# Designing a minibinder for an acidic surface with hydrophobic patches

This site poses a mixed chemical problem: exposed hydrophobic side chains lie among carboxylates, lysines and loop backbone. A binder has to cover the nonpolar surface while compensating for the water it strips from the polar groups. The target is L-asparaginase/Glu-tRNA(Gln) amidotransferase subunit D from Campylobacterales, possibly a single domain of it.

Target sequence: MKILFINTGGTFNKIYNKINGKLVVPKSDEVLKKVLNSTGGNFESEIVGTIYKDSLEMTEEDREKIFDILLDTDTKNVVIIHGTDTIKETAEYLSDKIFGKRIVLVGAMKPILFDSIDGSLNLGVALGFLQSEPFDGIYISMSGLVSPFNKIEKDRKAGIFKSI

Starting minibinder, 69 residues: MTEEELEEKYIELREEAFERFVRLRRRIRRREGDGATVRRKLRKVRKQYRRHMRELREELEEELEELEQ

Predicted complex (target, then binder):
Amino acid sequence: MKILFINTGGTFNKIYNKINGKLVVPKSDEVLKKVLNSTGGNFESEIVGTIYKDSLEMTEEDREKIFDILLDTDTKNVVIIHGTDTIKETAEYLSDKIFGKRIVLVGAMKPILFDSIDGSLNLGVALGFLQSEPFDGIYISMSGLVSPFNKIEKDRKAGIFKSI
Amino acid sequence: MTEEELEEKYIELREEAFERFVRLRRRIRRREGDGATVRRKLRKVRKQYRRHMRELREELEEELEELEQ
């Protein structure tokens, strides 16, 4: 099974910037590579990094970059690493334009480098889900759930994603 | 035409547009020649597809508004 990873940023990728004392999204795919190293190379993977922003900062032009990557690949199984705040907006943007793919958007509530459990679980669920050869569609993997993008949402009071 | 029939019509139109895009992309990639030329043509075809998908969405929205009147 071949999987394309589109790494866009979000909390999953954040690192501490000691110059300004803030968490920032680096222009780097190293956090994602670190998590994927634990799979031991059991599947073929390709990583394409783009955007490198918190999802609240993403524009329609940024979402077009994701769209163009998807249009250029024949790879059917796709994971998009994405910030949680606008993850559904990106899924909706893609849903009526991209066909013939299984796309799972994955984020984290805490940076991997500070708490490797949350984001690694979400990614692991996405990987297991894709191995089951699901129907084509756009899905979100968060908080132990993997669901069509329109049947899950962030519960901001509870700080997790829940079914709807 | 009902709202459901309009939505179905436009799903079919979008799927047809996507299938044409995939065929065109494959044809461009099969050509021998300058890699820069292939990349330029693919960018143009992607832009045309994005524009076409936006037009279809706008067209559906207009037809749905007319149905309510």

All structures and binding outcomes here come from computation, not measurement.

Two binder helices form the starting interface. Helix 1 places Arg14, Glu15 and Phe18 against target Phe99, and Phe21 against target Leu71. Helix 2 sets Tyr49 on target Phe67 and Leu71, while its arginines pair with target Asp68, Asp72 and Asp96. Each round mutates the current lead, the best design so far, and is judged against it.

## Round 1: p.Arg43Glu

Swap in p.Arg43Glu and the binder is predicted to bind much like the starting design. Neither side chain at this helix 2 position holds a steady target contact, which may explain why charge reversal is tolerated. The mutation is not kept.

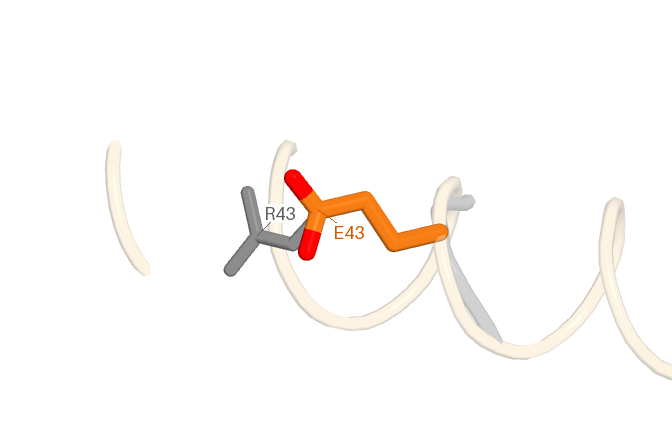
The p.Arg43Glu site, with the old side chain gray and the new one orange; target residues, blue in close-ups, are too distant to appear here. Each close-up shows one of several predicted models, with close polar atoms joined by dashes; the discussion ignores those that don't recur across predictions.

## Round 2: p.Arg46Val

With p.Arg46Val on the binder, predicted affinity decreases. Arg46, on helix 2, lies against target Leu71 and forms salt bridges with Asp68 and Asp72. Valine reaches only target Phe67. Binder Arg25 and Arg50 find new salt bridges, but these apparently cannot replace a cation at position 46. The starting design remains the current lead.

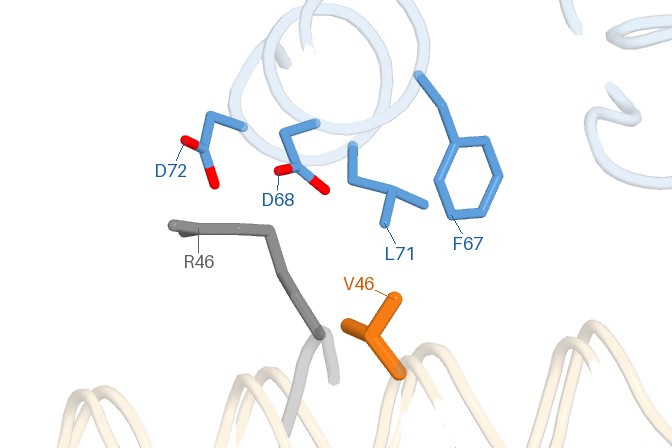
The p.Arg46Val site with target Phe67, Asp68, Leu71 and Asp72.

## Round 3: p.Arg50Lys

With p.Arg50Lys applied, binding is expected to be enhanced. On helix 2, Arg50 rests on target Phe67 and pairs with Asp68. Lysine keeps both interactions and adds packing and a salt bridge with target Glu64. Elsewhere, binder Arg26 gains a bridge to target Asp74, while binder Arg46 loses its bridge to Asp68. Engaging two carboxylates with one flexible cation plausibly supplies the gain. This variant becomes the current lead.

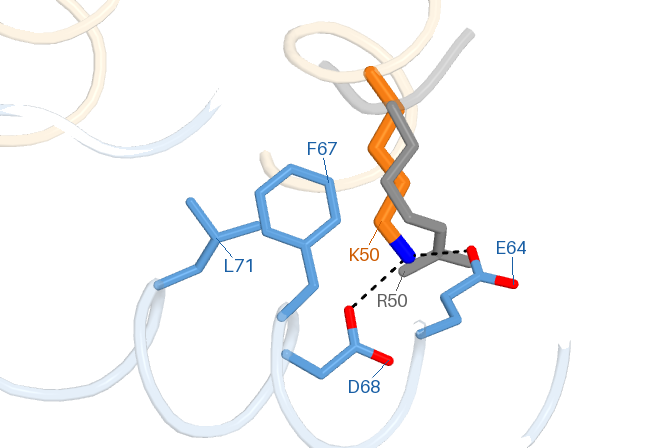
The p.Arg50Lys site with target Glu64, Phe67, Asp68 and Leu71.

## Round 4: p.Phe21Gly

The affinity prediction for p.Phe21Gly is a decline from the current lead. The helix 1 ring touches target Leu71, whereas glycine holds no contact, and binder Arg25 lets go of target Thr73 and Asp74. Glycine also favors helices poorly, so a looser backbone may matter as much as the missing contact. The mutation is dropped.

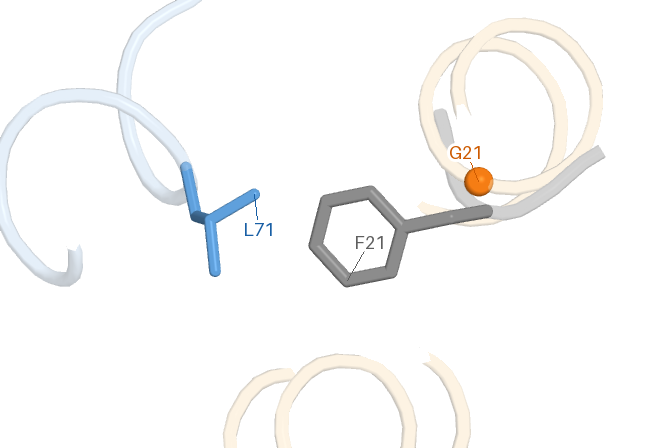
The p.Phe21Gly site with target Leu71.

## Round 5: p.Val22His

Under p.Val22His, the modelled interaction is strongly disfavored. Val22 on helix 1 grazes target Asp74, and histidine only brushes Leu71, Thr73 and Asp74. Nearby, binder Arg25, Arg26 and Arg29 lose polar links to target Thr73, Asp74 and Asp72, respectively, although Arg25 gains one to the Asp72 backbone. The larger ring may disturb this particular arrangement of arginines. Valine stays.

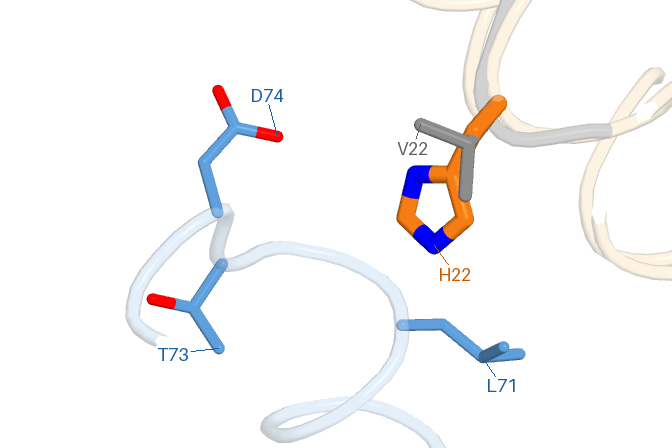
The p.Val22His site with target Leu71, Thr73 and Asp74.

## Round 6: p.Tyr49Glu

Swap in p.Tyr49Glu and the design ends up a far weaker predicted binder. Tyr49 on helix 2 covers target Phe67 and Leu71 and hydrogen-bonds to the Lys97 backbone. The variant cannot be placed reliably on the target, so its contacts are unknown. A carboxylate is probably a poor substitute for a ring on this nonpolar patch. Tyrosine stays.

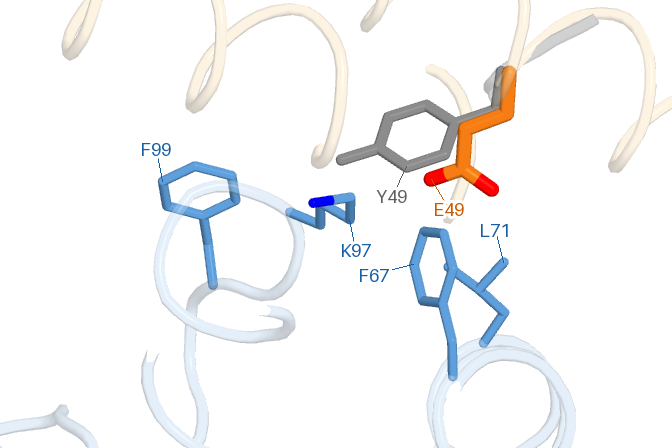
The p.Tyr49Glu variant laid onto the earlier pose, with target Phe67, Leu71, Lys97 and Phe99.

## Round 7: p.Arg14Met/p.Arg46Lys/p.Met53Val

With p.Arg14Met/p.Arg46Lys/p.Met53Val on the binder, computed affinity increases. On helix 1, Met14 preserves arginine's packing against target Asp96 and Phe99. On helix 2, Lys46 trades target Leu71 and Asp72 for contact with Phe67 and salt bridges to Glu64 and Asp68. Binder Val53 settles against target Asp96, which methionine scarcely reaches.

A better-placed cation and closer packing are both plausible contributors, but no single mutation can be credited. All three enter the current lead.

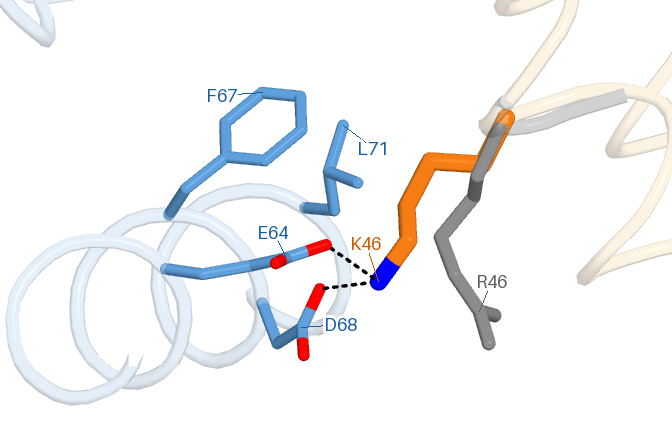
The p.Arg46Lys site, with the old binder laid onto the new pose beside target Glu64, Phe67, Asp68 and Leu71.

## Round 8: p.Glu15Tyr/p.Tyr49Ile/p.Lys50Glu

With p.Glu15Tyr/p.Tyr49Ile/p.Lys50Glu applied, predicted binding is greatly reduced. The binder adopts another pose, in which position 15 loses target Phe99 and position 50 loses its bridge to target Glu64. Binder Ile49 touches Phe99 in place of tyrosine's partners, target Phe67 and Lys97. Charge repulsion and loss of the Tyr49 ring are reasonable suspects, though their effects cannot be separated. None of the three is kept.

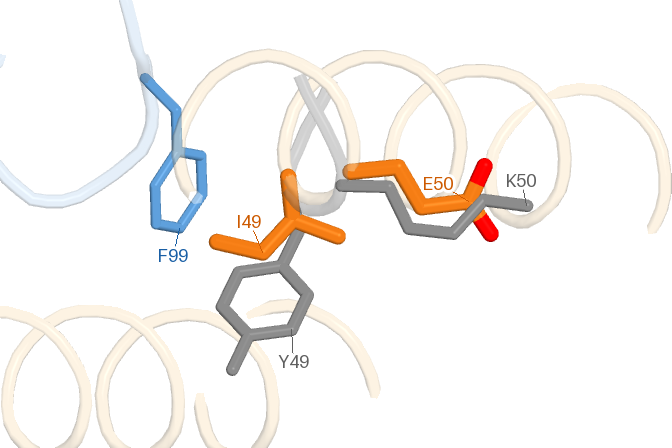
The p.Tyr49Ile/p.Lys50Glu sites, with the old binder laid onto the new pose beside target Phe99.

## Round 9: p.Val22His

The affinity prediction for p.Val22His, now on the updated lead, shows no real departure. Here valine has no steady contact, and histidine just reaches target Asp74. The pose shifts, and binder Arg25 loses target Leu71. This lead already lacks the Thr73 and Asp74 links broken in round 5, so histidine may have less to disrupt. A mutation's cost can depend on its background. The current lead stands.

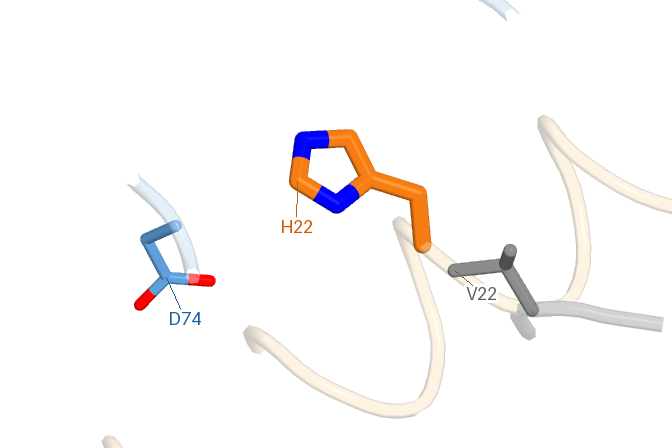
The p.Val22His site with target Asp74.

## Round 10: p.Arg27Asp

Under p.Arg27Asp, the modelled interaction is essentially unaffected. Neither residue at this helix 1 position engages the target, although binder Arg25 loses a hydrogen bond to the target's Leu71 backbone. As in round 1, charge away from the interface seems to matter little. The mutation is not kept.

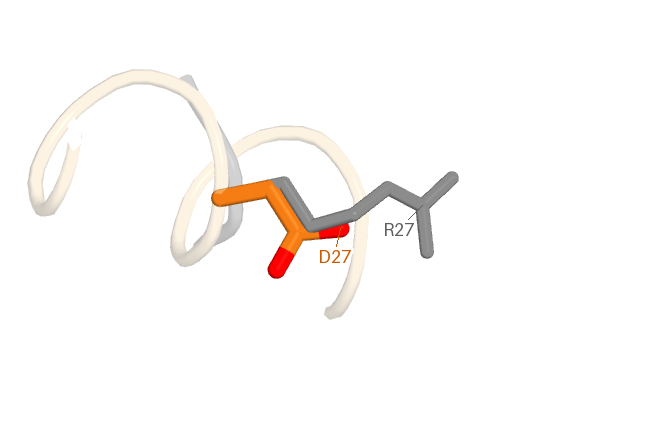
The p.Arg27Asp site, with no target residue near enough to draw.

## Round 11: p.Phe18Pro/p.Arg25Phe/p.Lys46Phe

Swap in p.Phe18Pro/p.Arg25Phe/p.Lys46Phe and predicted binding ends up far weaker. In the current lead, binder Phe18 lies against target Lys97, Ile98 and Phe99, binder Arg25 pairs with target Asp72, and binder Lys46 bridges target Glu64 and Asp68. The pose changes, and none of the replacements holds a contact. Proline may distort helix 1, and phenylalanine cannot form salt bridges, but the blame cannot be apportioned. All three are dropped.

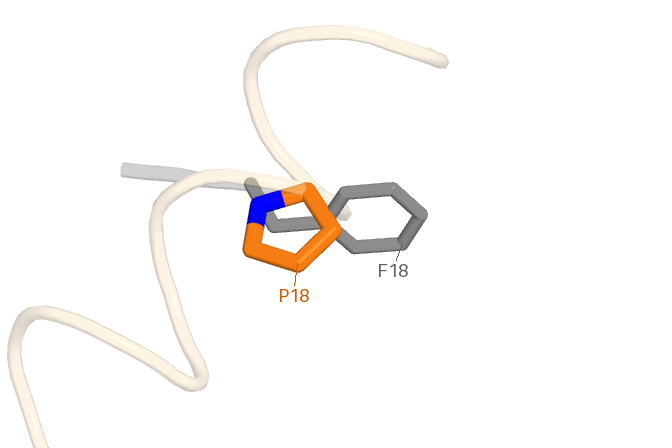
The p.Phe18Pro site, with the old binder laid onto the new pose and no target residue near enough to draw.

## Round 12: p.Tyr49Asp

With p.Tyr49Asp on the binder, computed affinity falls sharply. Packing on target Phe67 and Lys97 disappears along with the backbone hydrogen bond, and the binder docks differently with aspartate disengaged. Together with round 6, this suggests that a short, strongly hydrated acid cannot do the work of the ring and its hydroxyl. Tyrosine stays.

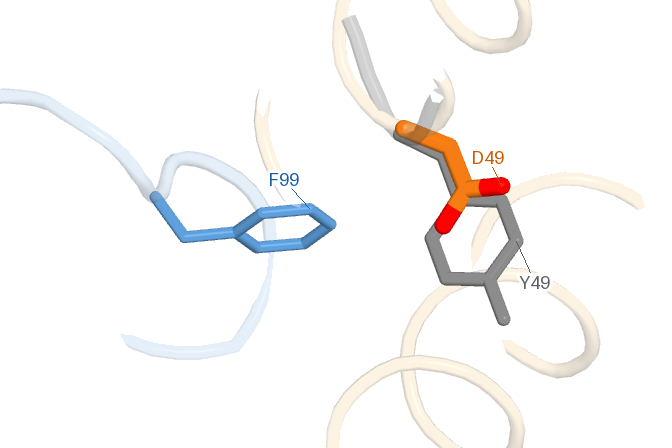
The p.Tyr49Asp site, with the old binder laid onto the new pose beside target Phe99.

## Round 13: p.Phe21Ala

With p.Phe21Ala applied, binding is predicted to be enhanced. Alanine only skims target Leu71, where phenylalanine packs against it. Other contacts rearrange: binder Phe18 exchanges target Lys97 for Lys101, binder Glu15 reaches target Gly100, and binder Met14 leaves target Asp96.

The ring thus appears dispensable. Unlike glycine in round 4, alanine supports a helix, so it may let helix 1 resettle without loosening it. This variant becomes the current lead.

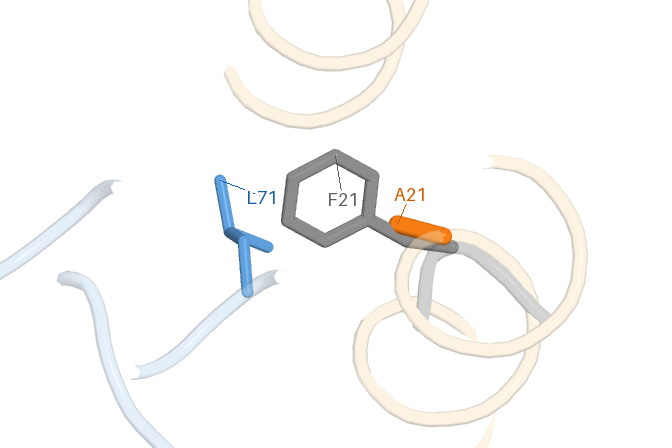
The p.Phe21Ala site, with the old binder laid onto the new pose beside target Leu71.

## Round 14: p.Lys46Asn

The affinity prediction for p.Lys46Asn is a steep decline. Lysine forms salt bridges with target Glu64 and Asp68 and lies along Phe67, Asp68 and Leu71. Asparagine hydrogen-bonds to the same two acids but packs only against Phe67. Keeping the polar partners is apparently not enough, and charge and reach probably both count, consistent with valine in round 2. Lysine stays.

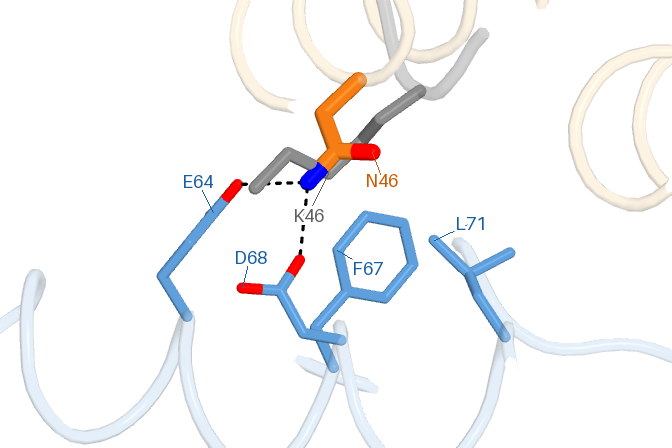
The p.Lys46Asn site with target Glu64, Phe67, Asp68 and Leu71.

## Round 15: p.Arg57Lys

Under p.Arg57Lys, the interaction is expected to be about unchanged. On helix 2, both residues donate a hydrogen bond to the backbone of target Asp96. Arginine also packs against that residue, which seems to add little. The current lead keeps arginine.

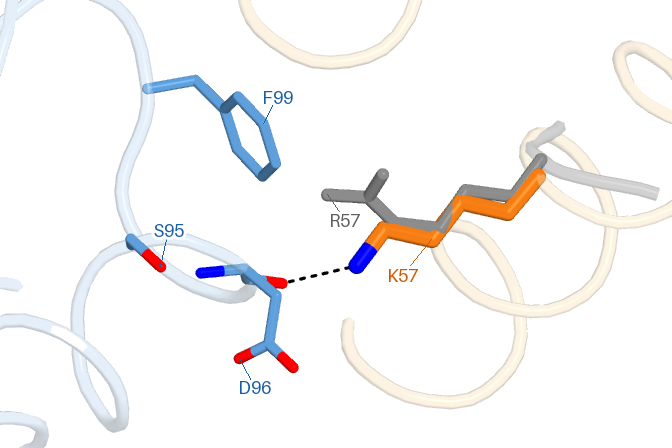
The p.Arg57Lys site with target Ser95, Asp96 and Phe99.

## Round 16: p.Arg26Glu

Swap in p.Arg26Glu and the design ends up a weaker predicted binder. Arg26 on helix 1 rests against target Asp72 and hydrogen-bonds to its backbone. Glutamate loses both contacts, and the pose changes. Its side chain cannot donate that bond and is probably repelled by this acidic stretch. The mutation is dropped.

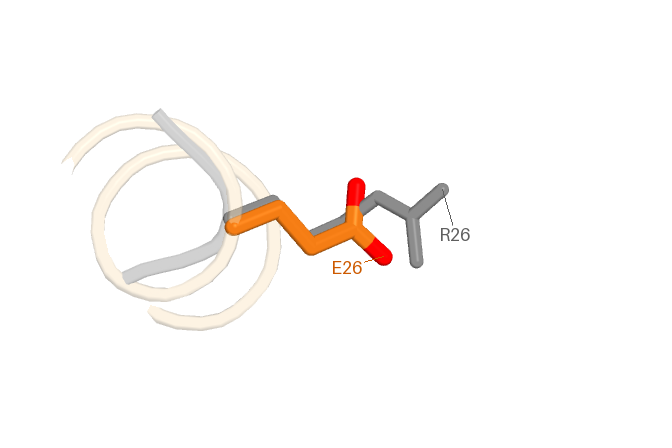
The p.Arg26Glu site, with the old binder laid onto the new pose and no target residue near enough to draw.

## Round 17: p.Glu15Ile/p.Val38Ile/p.Glu62Arg

With p.Glu15Ile/p.Val38Ile/p.Glu62Arg on the binder, computed affinity roughly matches the current lead. Binder Ile15 keeps glutamate's packing on target Phe99 and Gly100 while removing a negative charge near target Asp136. Positions 38 and 62 on helix 2 hold no contact before or after. Relieving that apparent repulsion brings no net gain in this combination, and the contacts do not clearly explain why. None of the three is kept.

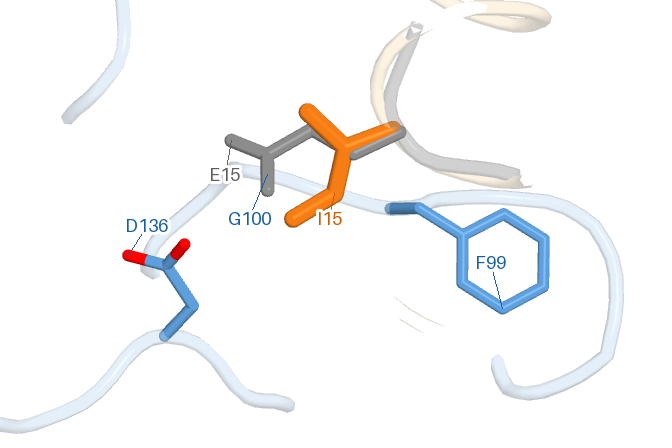
The p.Glu15Ile site with target Phe99, Gly100 and Asp136.

## The final design

The best design comes from round 13 and carries p.Arg14Met/p.Phe21Ala/p.Arg46Lys/p.Arg50Lys/p.Met53Val. It is predicted to bind far better than the start, and its interface is modelled with confidence.

Final sequence: MTEEELEEKYIELMEEAFERAVRLRRRIRRREGDGATVRRKLRKVKKQYKRHVRELREELEEELEELEQ

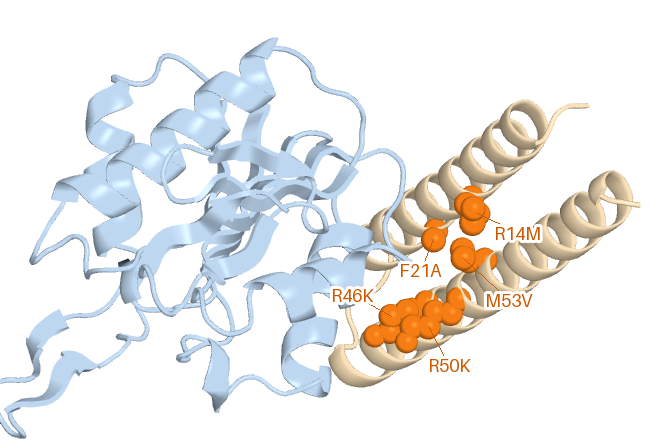
The final complex, with the target pale blue, the binder pale orange and side chains that differ from the start as orange spheres.

## What this target wants from a binder

On binder helix 2, the predictions favor tyrosine at position 49, covering target Phe67 and bonding to the Lys97 backbone. They also favor long cations at 46 and 50, facing the target's Glu64 and Asp68 patch. Lysine outperforms arginine at 50, while either serves at 57.

On helix 1, they favor small, helix-forming alanine at 21 and arginine at 26, which joins binder Arg25 and Arg29 around target Asp72. Binder Met14 and Phe18, with Val53 from helix 2, supply nonpolar cover for target Phe99, although none is tested alone.

The predictions argue against acids at 26 or 49, neutral residues at 46 and glycine at 21, and histidine at 22 is risky in some backgrounds. Proline at 18 and glutamate at 50 are suspect, but only on the evidence of combined mutations. Charge reversal is tolerated at 27 and 43, outside the interface, so where a charge sits appears to matter more than the binder's total charge.